Changing an antibody Fv against cytochrome c2

The target, cytochrome c2 from Roseospirillum parvum: MMVTATLIVGTLATVAPVSTSGALAQDAARGARLAAEHCARCHYLTPELGNSDIGPGLVGVTNRPPGSGAAGPGPANDSYPYGEDFKQAMALNPWQWTGQTLDAYIRDPTLFLRQRLGRKEARSKMTYKIPDPGDRADIIEFLRQLR

The starting Fv, with heavy and light chains each numbered sequentially: VH: QVQLVQSGAEVKKPGSSVKVSCKASGGTFSSSVFGWVRQAPGQGLEWVGSVDATFGNKNYARKFQGRVTITADKSSNIAYMELTSLRFEDTAVYYCARLDRRRLPDGQIPHTNVMDVWGQGTTVTVSS VL: QSALTQPPSASGSPGQSVTISCTGTYNDNGLFIFVSWYQQHAGKVPKLMIFEDSERPSGVPDRFSGSKSGNTASLTVSGLQAEDEADYYCSSLDFITYKYVFGGGTKLTVL

In silico complex, binder last:
């Protein structure tokens, strides 16, 4: 059943983003434009370019361990120089990149690391935040397809 | 302040090669991206390719793929563009340019996609 | 053919405002996100005038302004002066492939 405006009305404490169901959910094409605007300043998005000295390449990011670099030029795998708090968070409370963890990370990377470490002074090298949940969903769908 | 000084004019025969140099001074070479743009007489600007000097990542316009090699030599602070199998239509002024890598207030260093510092240009003439 | 289309020429009298357009030829996932504008006087090297659609580098007069709406970016030169006579190029980067494109250029004549 199409969840039109009627379902948005229904059960609502947490259902504000109903715009996400079915054919209306994540849009990889819009995600690509958003990634170009927000991610590409620091992250290469094409396999030929590999990694930047500012940030790891994002090609294949959803299929590799957090804390690794992309294939291609520059440090790959465990040799890419992530920040110390990122590395400590992975050592102490490891995770995988899922829709949920990517959503939390790109919303506020420093808060993500603080929560995993239980330390207020923790900092991410990536300080850029993407506050809009629809933008994050589209970016994440693009990243899933970026191979 | 970053300055880019290019090698001098070249006259070449069809089928030969040219290697243009671009020496950077007044800035950090090894963390920079250098682009090459050409302009044929009476024509517009045309991007040839670029190199990220940090890891040697290269990116070429499809038109030049297979004929161009762009490199960066960190020890001398010189970027190079070599174009092979020259044709008459390769006659142009070849510019090098640095891509802006300004650090944002939040400590990020963005790739801003703009060529903020340009070399003086190198005229390459292909004639028999 | 360039993916960015500019009129081949534009003109105005001293003191007037002139607007130069730059239109993307198709809707592409990343190509027309951030537009830059370059000024080139005859026989001189190009100079960056506008980046990220509307930002001016230090040293560029505020009578040069940029904007973008939909698939069209605009460079506006207000208070036109004789030294503004030059060629103007828009440019964009495809942030997915990191390949640049330039518009065909607009020759601005000051009458």
């Amino acid at each position: 059943m199409m969840v039109t405006a009627t379902l948005i009305v229904g059960t609502l404490a947490t259902v504000a983003p109903v715009s996400t169901s079915g054919a209306l959910a994540q849009d990889a094409a819009r995600g690509a434009r958003l990634a170009a605007e927000h991610c590409a300043r620091c992250h290469y998005l094409t396999p030929e370019l590999g990694n930047s000295d500012i940030g790891p390449g994002l090609v294949g990011v959803t299929n590799r361990p957090p804390g690794s670099g992309a294939a291609g030029p520059g440090p790959a795998n465990d040799s890419y120089p992530y920040g110390e708090d990122f590395k400590q968070a992975m050592a102490l409370n490891p995770w995988q990149w899922t829709g949920q963890t990517l959503d939390a990370y790109i919303r506020d990377p420093t808060l993500f690391l603080r929560q995993r470490l239980g330390r207020k002074e923790a900092r991410s090298k990536m300080t850029y935040k993407i506050p809009d949940p629809g933008d994050r969903a589209d970016i994440i769908e693009f990243l899933r397809q970026l191979r | 302040q970053v300055q880019l000084v290019q090698s001098g004019a070249e006259v070449k025969k069809p089928g030969s090669s040219v290697k243009v140099s671009c020496k950077a001074s007044g800035g950090t070479f090894s963390s920079s991206v250098f682009g090459w743009v050409r302009q044929a007489p009476g024509q517009g600007l045309e991007w040839v390719g670029s190199v990220d000097a940090t890891f040697g990542n290269k990116n070429y316009a499809r038109k030049f793929q297979g004929r161009v090699t762009i490199t960066a030599d960190k020890s001398s602070n010189i970027a190079y563009m070599e174009l092979t199998s020259l044709r008459f239509e390769d006659t142009a002024v070849y510019y090098c340019a640095r891509l802006d890598r300004r650090r944002l207030p939040d400590g990020q260093i963005p790739h801003t996609n703009v060529m903020d510092v340009w070399g003086q240009g190198t005229t390459v003439t292909v004639s028999s | 053919q360039s993916a960015l289309t500019q009129p081949p020429s534009a003109s105005g009298s001293p003191g007037q405002s002139v607007t130069i357009s730059c239109t993307g030829t198709y809707n592409d996932n990343g190509l027309f996100i951030f537009v830059s504008w370059y000024q080139q006087h005859a026989g001189k090297v190009p100079k960056l005038m506008i980046f990220e659609d509307s930002e001016r580098p230090s040293g560029v007069p505020d009578r040069f302004s940029g904007s973008k709406s939909g698939n069209t970016a605009s460079l506006t030169v207000s208070g036109l002066q004789a030294e503004d006579e030059a060629d103007y190029y828009c440019s964009s980067l495809d942030f997915i492939t990191y390949k640049y494109v330039f518009g065909g250029g607009t020759k601005l004549t000051v009458l």

All structures and outcomes here are a model's predictions, plausible but never checked by experiment.

Round 1. Heavy Asp106Ile replaced a CDR-H3 residue that hydrogen-bonded to target Thr127. With this change, the predicted complex seemed far more loosely bound than the parent (the best design so far, here the starting Fv). The model could not place the variant reliably. Isoleucine's side chain cannot hydrogen-bond, so losing that polar link was a likely cause.

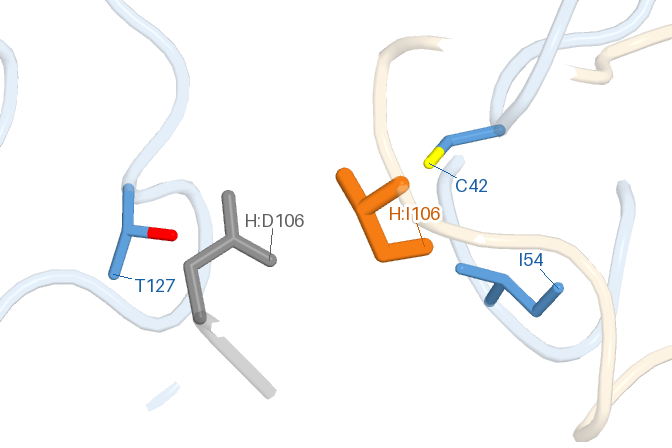
Heavy Asp106Ile overlaid on the parent's pose near target Cys42, Ile54 and Thr127, with the old side chain gray, the new one orange and target residues blue. Here and below, any dashes link polar atoms that lie close in one sampled model; a bond that most other predictions lack is treated as absent in the text.

Round 2. Light Asp28Gln, Phe34Ile and Phe95Tyr came together. In CDR-L1, Asp28 had no lasting contact and Phe34 lay against target Arg41, while Phe95 in CDR-L3 covered target Ala36 and Ala40. The prediction: probably a much worse binder. No dependable pose emerged. Removing a ring beside arginine or adding a hydroxyl beside small nonpolar residues could each have hurt.

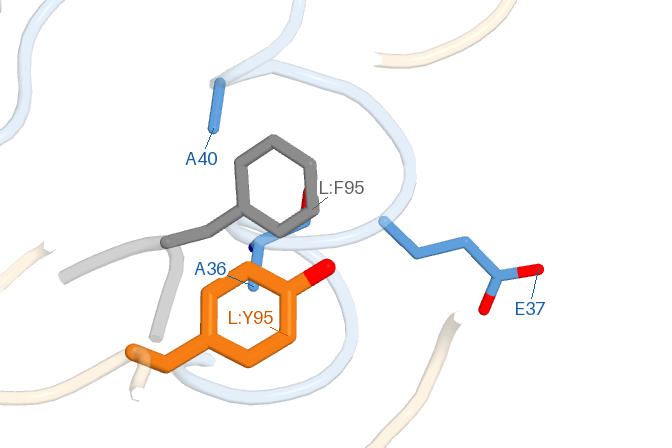
Light Phe95Tyr overlaid on the parent's pose near target Ala36, Glu37 and Ala40.

Round 3. The changes were heavy Asn57Tyr, heavy Arg101Asn and light Tyr98Trp. Asn57 (CDR-H2) hydrogen-bonded to the backbone of target Leu49 and Asn51, and Arg101 (CDR-H3) formed a salt bridge with target Asp53. Tyr98 (CDR-L3) bonded to the target's Ala40 backbone and rested on its Tyr44 and Leu49. Carrying all three, the Fv was predicted to be far weaker than the parent. Its placement was uncertain, and with three polar anchors altered, none could be singled out.

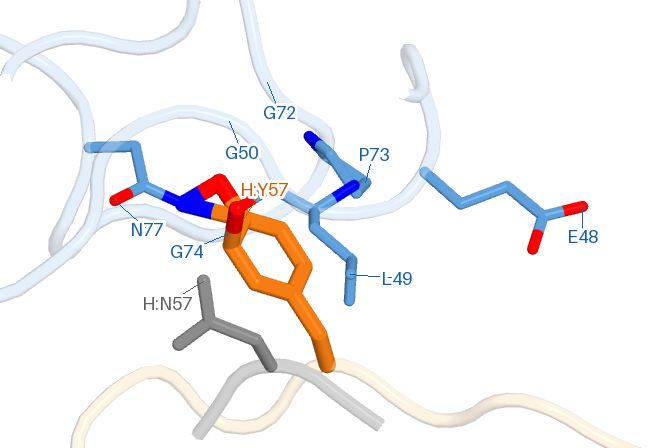
Heavy Asn57Tyr near target Leu49, Pro73 and Gly74.

Round 4. Light Tyr98Gly, alone, removed the side chain that met target Ala40, Tyr44 and Leu49. With it, the modelled complex seemed much more loosely bound. No convincing pose was found. Glycine offers neither ring nor hydroxyl, and may also have made the loop floppier.

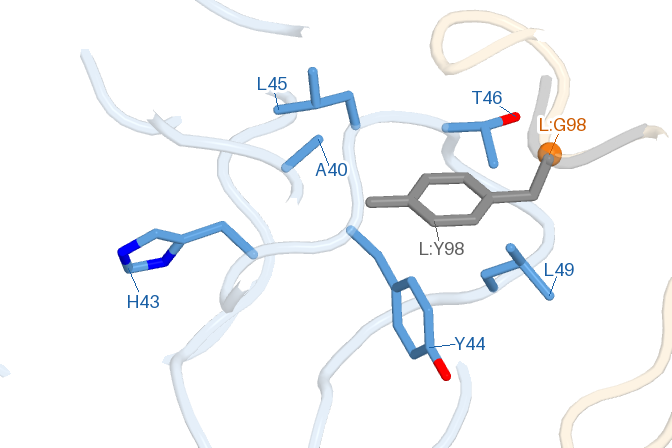
Light Tyr98Gly overlaid on the parent's pose near target Ala40, Tyr44 and Leu49.

Round 5. Heavy Asn57Leu and light Tyr98Arg revisited two anchors, joined by light Ile33Val, which shortened a CDR-L1 residue touching target Ala36 and Glu37. The model's verdict: probably a far worse binder. The pose was again unresolved. Leucine lacks asparagine's hydrogen-bonding amide and arginine is a poor mimic of a ring, though either explanation was only an inference.

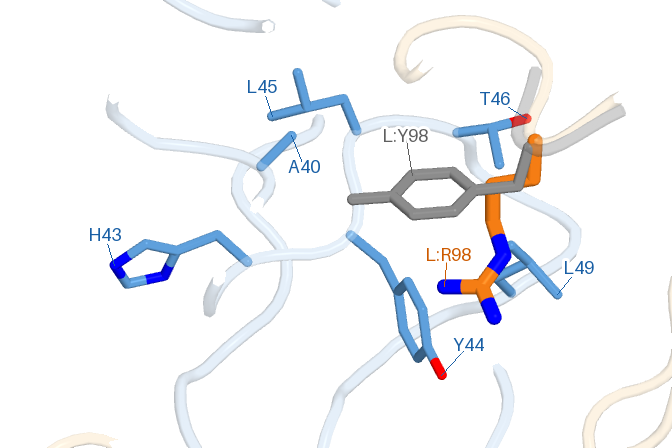
Light Tyr98Arg overlaid on the parent's pose near target Ala40, Tyr44 and Leu49.

Round 6. Light Phe95Ile exchanged the ring over target Ala36 and Ala40 for a branched side chain. Carrying it, the Fv was expected to bind much more weakly than the parent. It had no trustworthy pose. Both residues are hydrophobic, so shape probably mattered: a flat ring can cover the shallow surface that alanines leave on a helix.

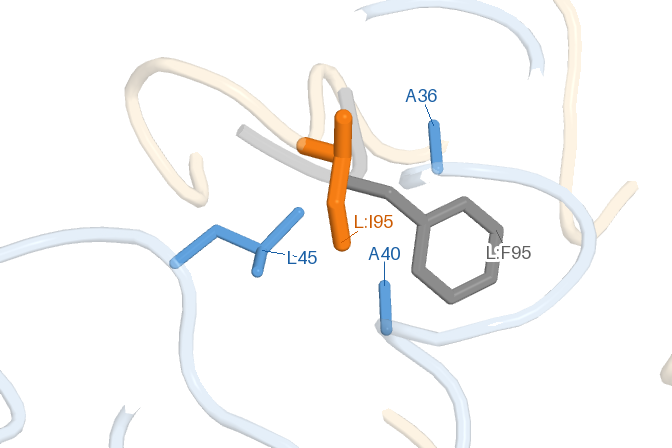
Light Phe95Ile near target Ala36, Ala40 and Leu45.

Round 7. Heavy Gln108Pro accompanied light Gly30Lys and Tyr98Leu. Gln108 (CDR-H3) only grazed target Cys42, Met126 and Thr127, Gly30 (CDR-L1) had no regular partner, and Tyr98 held the patch around target Tyr44. With these changes, the computed complex seemed far looser. The model settled on no pose. Losing the tyrosine may have sufficed, but adding proline or removing glycine can also reshape a loop.

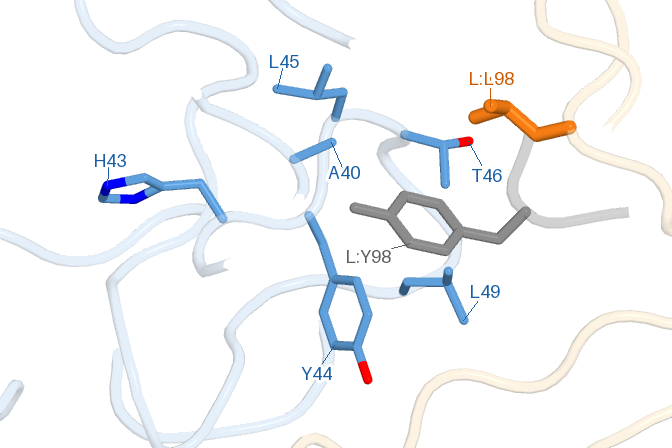
Light Tyr98Leu overlaid on the parent's pose near target Ala40, Tyr44 and Leu49.

Round 8. Heavy Phe55Trp and Lys58Thr both lay in CDR-H2. Phe55 sat against target Asn51, Ser52, Asp53, Gly74 and Pro75, whereas Lys58 just brushed target Leu49. The prediction: probably a better binder, and this became the parent. Trp55 kept all those contacts and reached target Tyr80, while Thr58 remained marginal. The broader ring plausibly covered these loops more fully, although it was not tested alone.

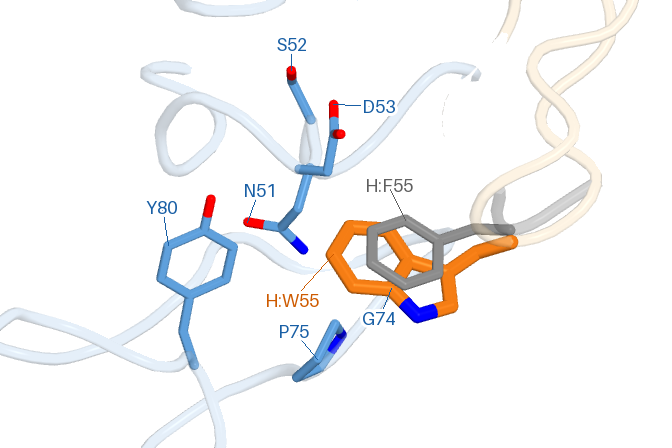
Heavy Phe55Trp among target Asn51, Ser52, Asp53, Gly74, Pro75 and Tyr80.

Round 9. Heavy Thr54Arg altered a CDR-H2 residue touching target Asp53, and light Asn29Tyr a CDR-L1 residue touching target Arg33. Carrying both, the Fv was predicted to be weaker than the parent. Arg54 gained a salt bridge to Asp53, but Tyr29 met target Ala32 instead of Arg33, and light Phe34 lost target Arg41. The new charge pair apparently did not repay the disturbed packing.

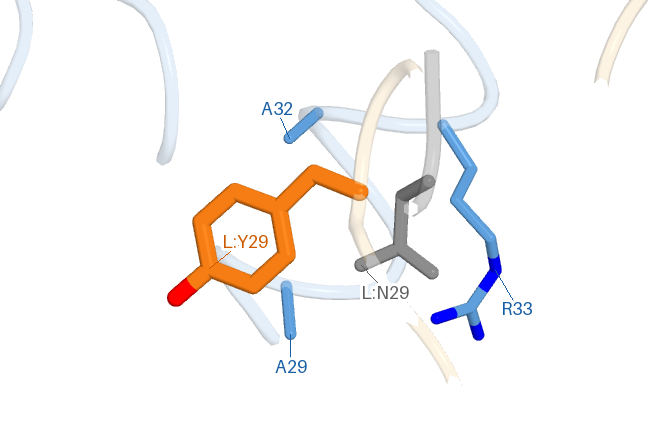
Light Asn29Tyr near target Ala29, Ala32 and Arg33.

Round 10. Heavy Asn57Leu returned with light Phe34Met and Phe95Tyr. Asn57 bonded to the target's Leu49 and Asn51 backbone, Phe34 leaned on target Arg41, and Phe95 covered target Ala36 and Ala40. With this trio, the modelled complex seemed much more loosely bound. No reliable pose appeared. The result echoed rounds 2 and 5 without isolating a cause.

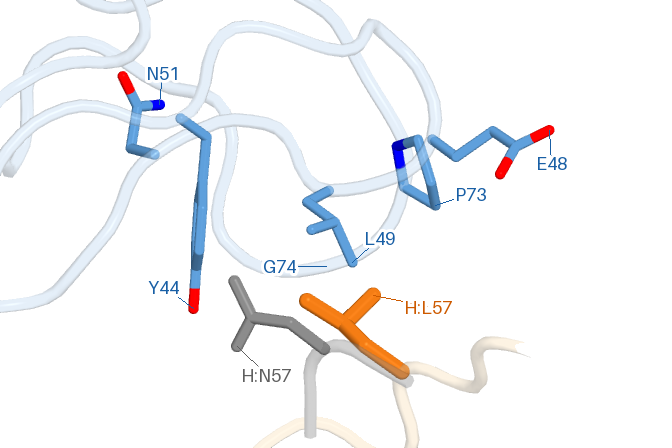
Heavy Asn57Leu near target Leu49, Asn51 and Pro73.

Round 11. Heavy Asn113Phe changed a CDR-H3 residue with no consistent target contact. The model's verdict: probably a far better binder, and it became the parent. Phe113 packed against target Ala40 and Arg41, likely filling unused space with a ring suited to both a methyl group and arginine's long side chain. Light Ile33, Phe34 and Phe95 gained contacts with target Arg33, Glu37 and the Thr46 region, respectively. Heavy His111 lost target Tyr44 and Ser52, and light Ile96 lost target Ala36, suggesting that the interface had resettled.

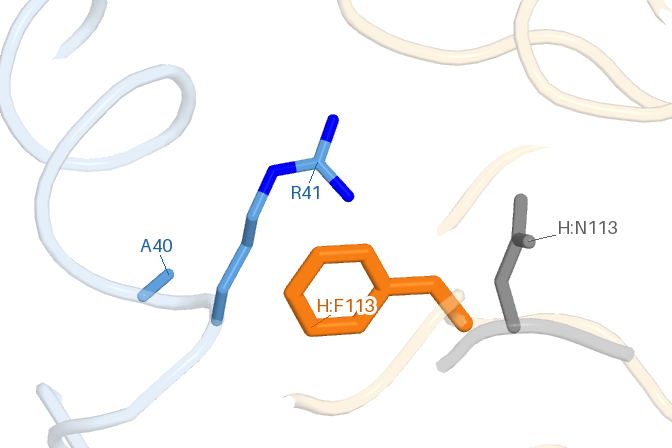
Heavy Asn113Phe beside target Ala40 and Arg41.

Round 12. Heavy Pro110Val and His111Arg came with light Thr97Met. Both CDR-H3 residues rested on target Arg41, His111 also bonding to it backbone to backbone, while Thr97 (CDR-L3) skimmed target Thr46 and Glu48. Carrying all three, the Fv was predicted to be stronger, and replaced the parent. Arg111 kept the Arg41 contacts, hydrogen-bonded to target Ser52 and the Ala40 backbone, and packed on target Tyr44 and Ile54. Val110 still touched Arg41, and Met97 stayed peripheral. Arginine's reach was the likeliest explanation, though no variant separated the three.

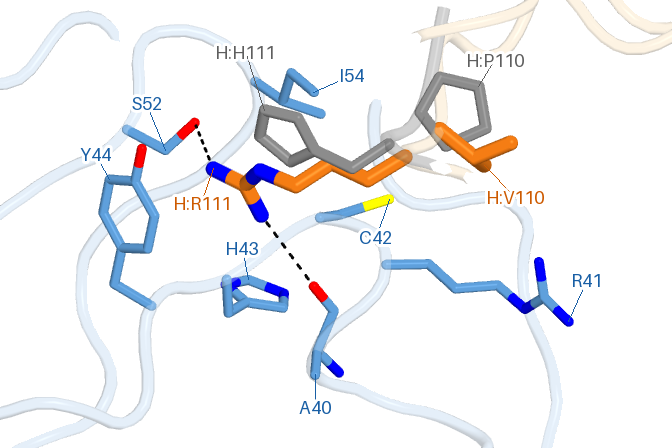
Heavy His111Arg and Pro110Val near target Ala40, Arg41, Tyr44, Ser52 and Ile54.

Round 13. Heavy Trp55Ile was paired with light Ile96Tyr. Trp55 spanned target residues 51–53, 73–75 and Tyr80, while Ile96 (CDR-L3) touched target Leu45 and Phe142. With both changes, the predicted complex seemed far more loosely bound. Ile55 reached only Pro75, and heavy Arg111 lost its bond to target Ser52. Tyr96 added target Ala32 and Ala36, but these probably could not offset the missing ring at heavy 55.

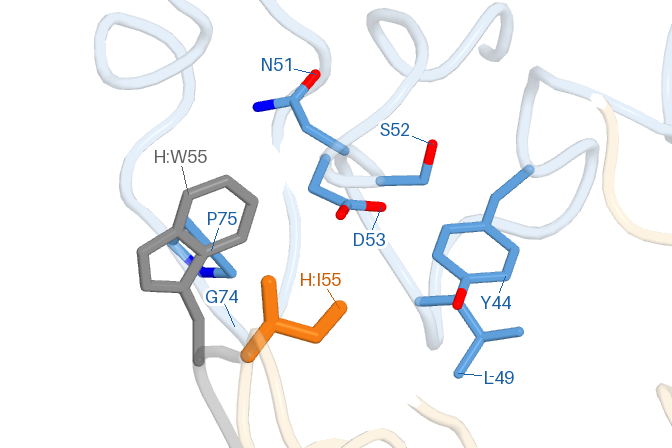
Heavy Trp55Ile near target Asn51, Ser52, Asp53, Gly74 and Pro75.

Round 14. Heavy Asp52Asn neutralized a CDR-H2 residue that hydrogen-bonded to target Tyr44 but lay near the like charge of target Asp53. Heavy Val110Ala trimmed a side chain on target Arg41. The prediction: probably a much worse binder. The model found no firm pose. Any relief of repulsion may have been outweighed by a weaker hydrogen bond or lost packing.

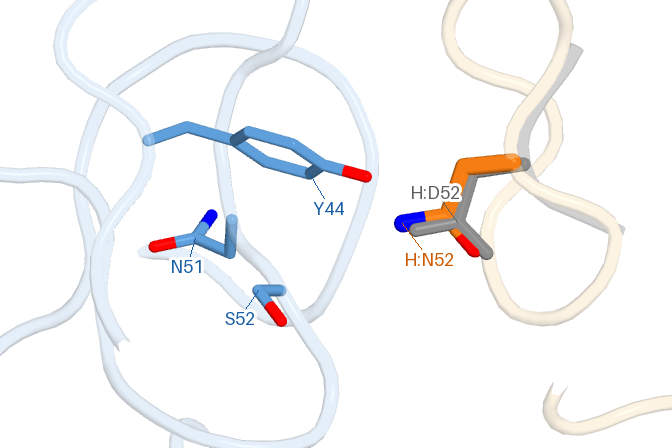
Heavy Asp52Asn overlaid on the parent's pose near target Tyr44, Asn51 and Ser52.

Round 15. Heavy Arg101Asn joined light Ile33Leu and Tyr98Lys. Arg101 paired with target Asp53, Ile33 touched target Arg33 and Glu37, and Tyr98 lay on target Tyr44, Thr46 and Leu49. Carrying these, the Fv was expected to bind more weakly than the parent. Asn101 made no lasting contact, Leu33 kept only Glu37, and Lys98 retained Tyr44 and Leu49 while bonding to the target's Ala40 backbone. Heavy Arg111 took over the Asp53 salt bridge, perhaps softening the loss, but gave up its Ala40 bond and its packing on target Arg41 and Tyr44.

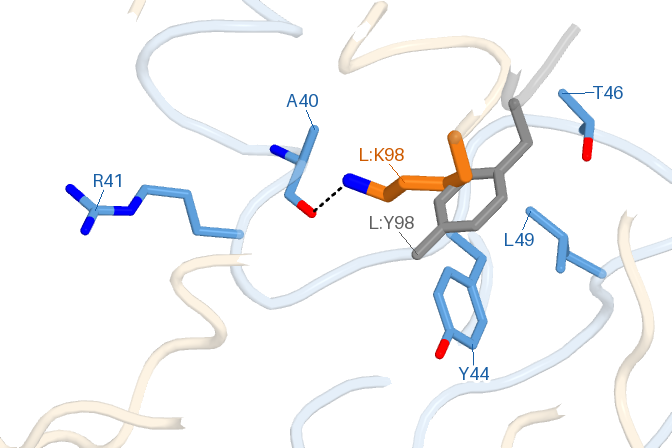
Light Tyr98Lys near target Ala40, Tyr44, Thr46 and Leu49.

Round 16. Heavy Asp52Tyr came with light Ile33Tyr and Tyr98His. Asp52 bonded to target Tyr44, Ile33 touched target Arg33 and Glu37, and Tyr98 covered target Tyr44, Thr46 and Leu49. With these changes, the modelled complex seemed far looser. Tyr52 and His98 both packed on Tyr44 and Leu49, and Tyr33 hydrogen-bonded to Glu37. However, the Asp52 hydrogen bond was gone, and heavy Arg111 and Phe113 lost contacts around target Ala40 and Arg41. The added bulk may have displaced CDR-H3.

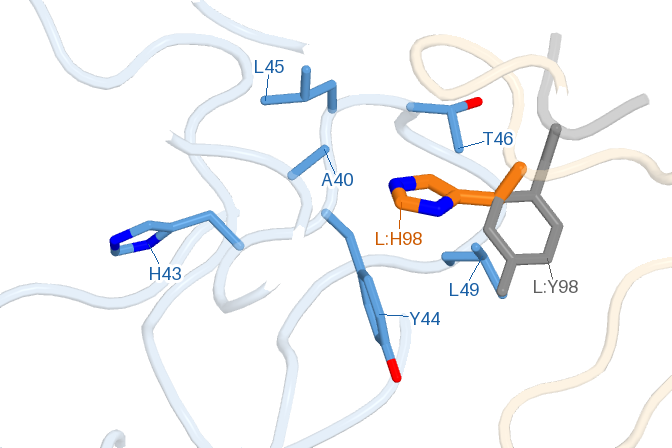
Light Tyr98His near target Ala40, Tyr44 and Leu49.

The best design came from round 12 and was predicted to bind far better than the start, with a confidently modelled interface. It carried heavy Phe55Trp, Lys58Thr, Pro110Val, His111Arg and Asn113Phe, plus light Thr97Met.

Its sequence: VH: QVQLVQSGAEVKKPGSSVKVSCKASGGTFSSSVFGWVRQAPGQGLEWVGSVDATWGNTNYARKFQGRVTITADKSSNIAYMELTSLRFEDTAVYYCARLDRRRLPDGQIVRTFVMDVWGQGTTVTVSS VL: QSALTQPPSASGSPGQSVTISCTGTYNDNGLFIFVSWYQQHAGKVPKLMIFEDSERPSGVPDRFSGSKSGNTASLTVSGLQAEDEADYYCSSLDFIMYKYVFGGGTKLTVL

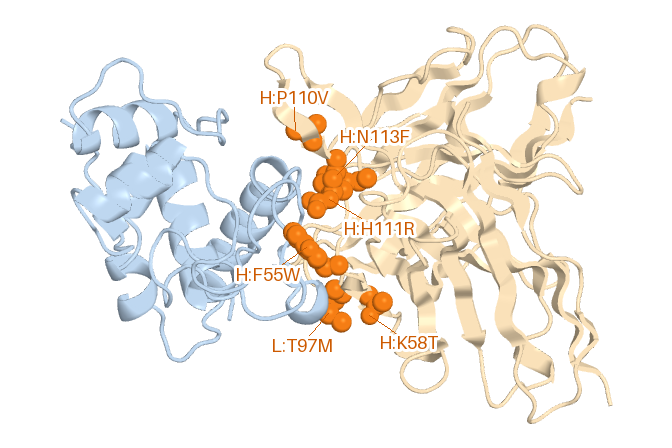
The whole final complex, with the target pale blue, the binder pale orange and side chains that differ from the start as orange spheres.

For this target, the predictions favored aromatic rings on four patches: heavy Phe113 on target Ala40 and Arg41, light Phe95 on target Ala36 and Ala40, light Tyr98 on target Tyr44 and Leu49, and heavy Trp55 across the target loops bearing Asp53 and Pro75. They also favored heavy Asp106 as a polar partner for target Thr127.

With less direct support, they favored long, basic side chains at heavy 101 and 111, reaching target Asp53 and Ser52, and small hydrogen-bonding ones at heavy 52 and 57, meeting target Tyr44 and the nearby backbone. Light Phe34 and Glu52 flanked target Arg41 with a ring and an opposite charge. The predictions argued against replacing these rings with aliphatic residues, stripping polar anchors, or adding a salt bridge or bulk at the cost of existing packing.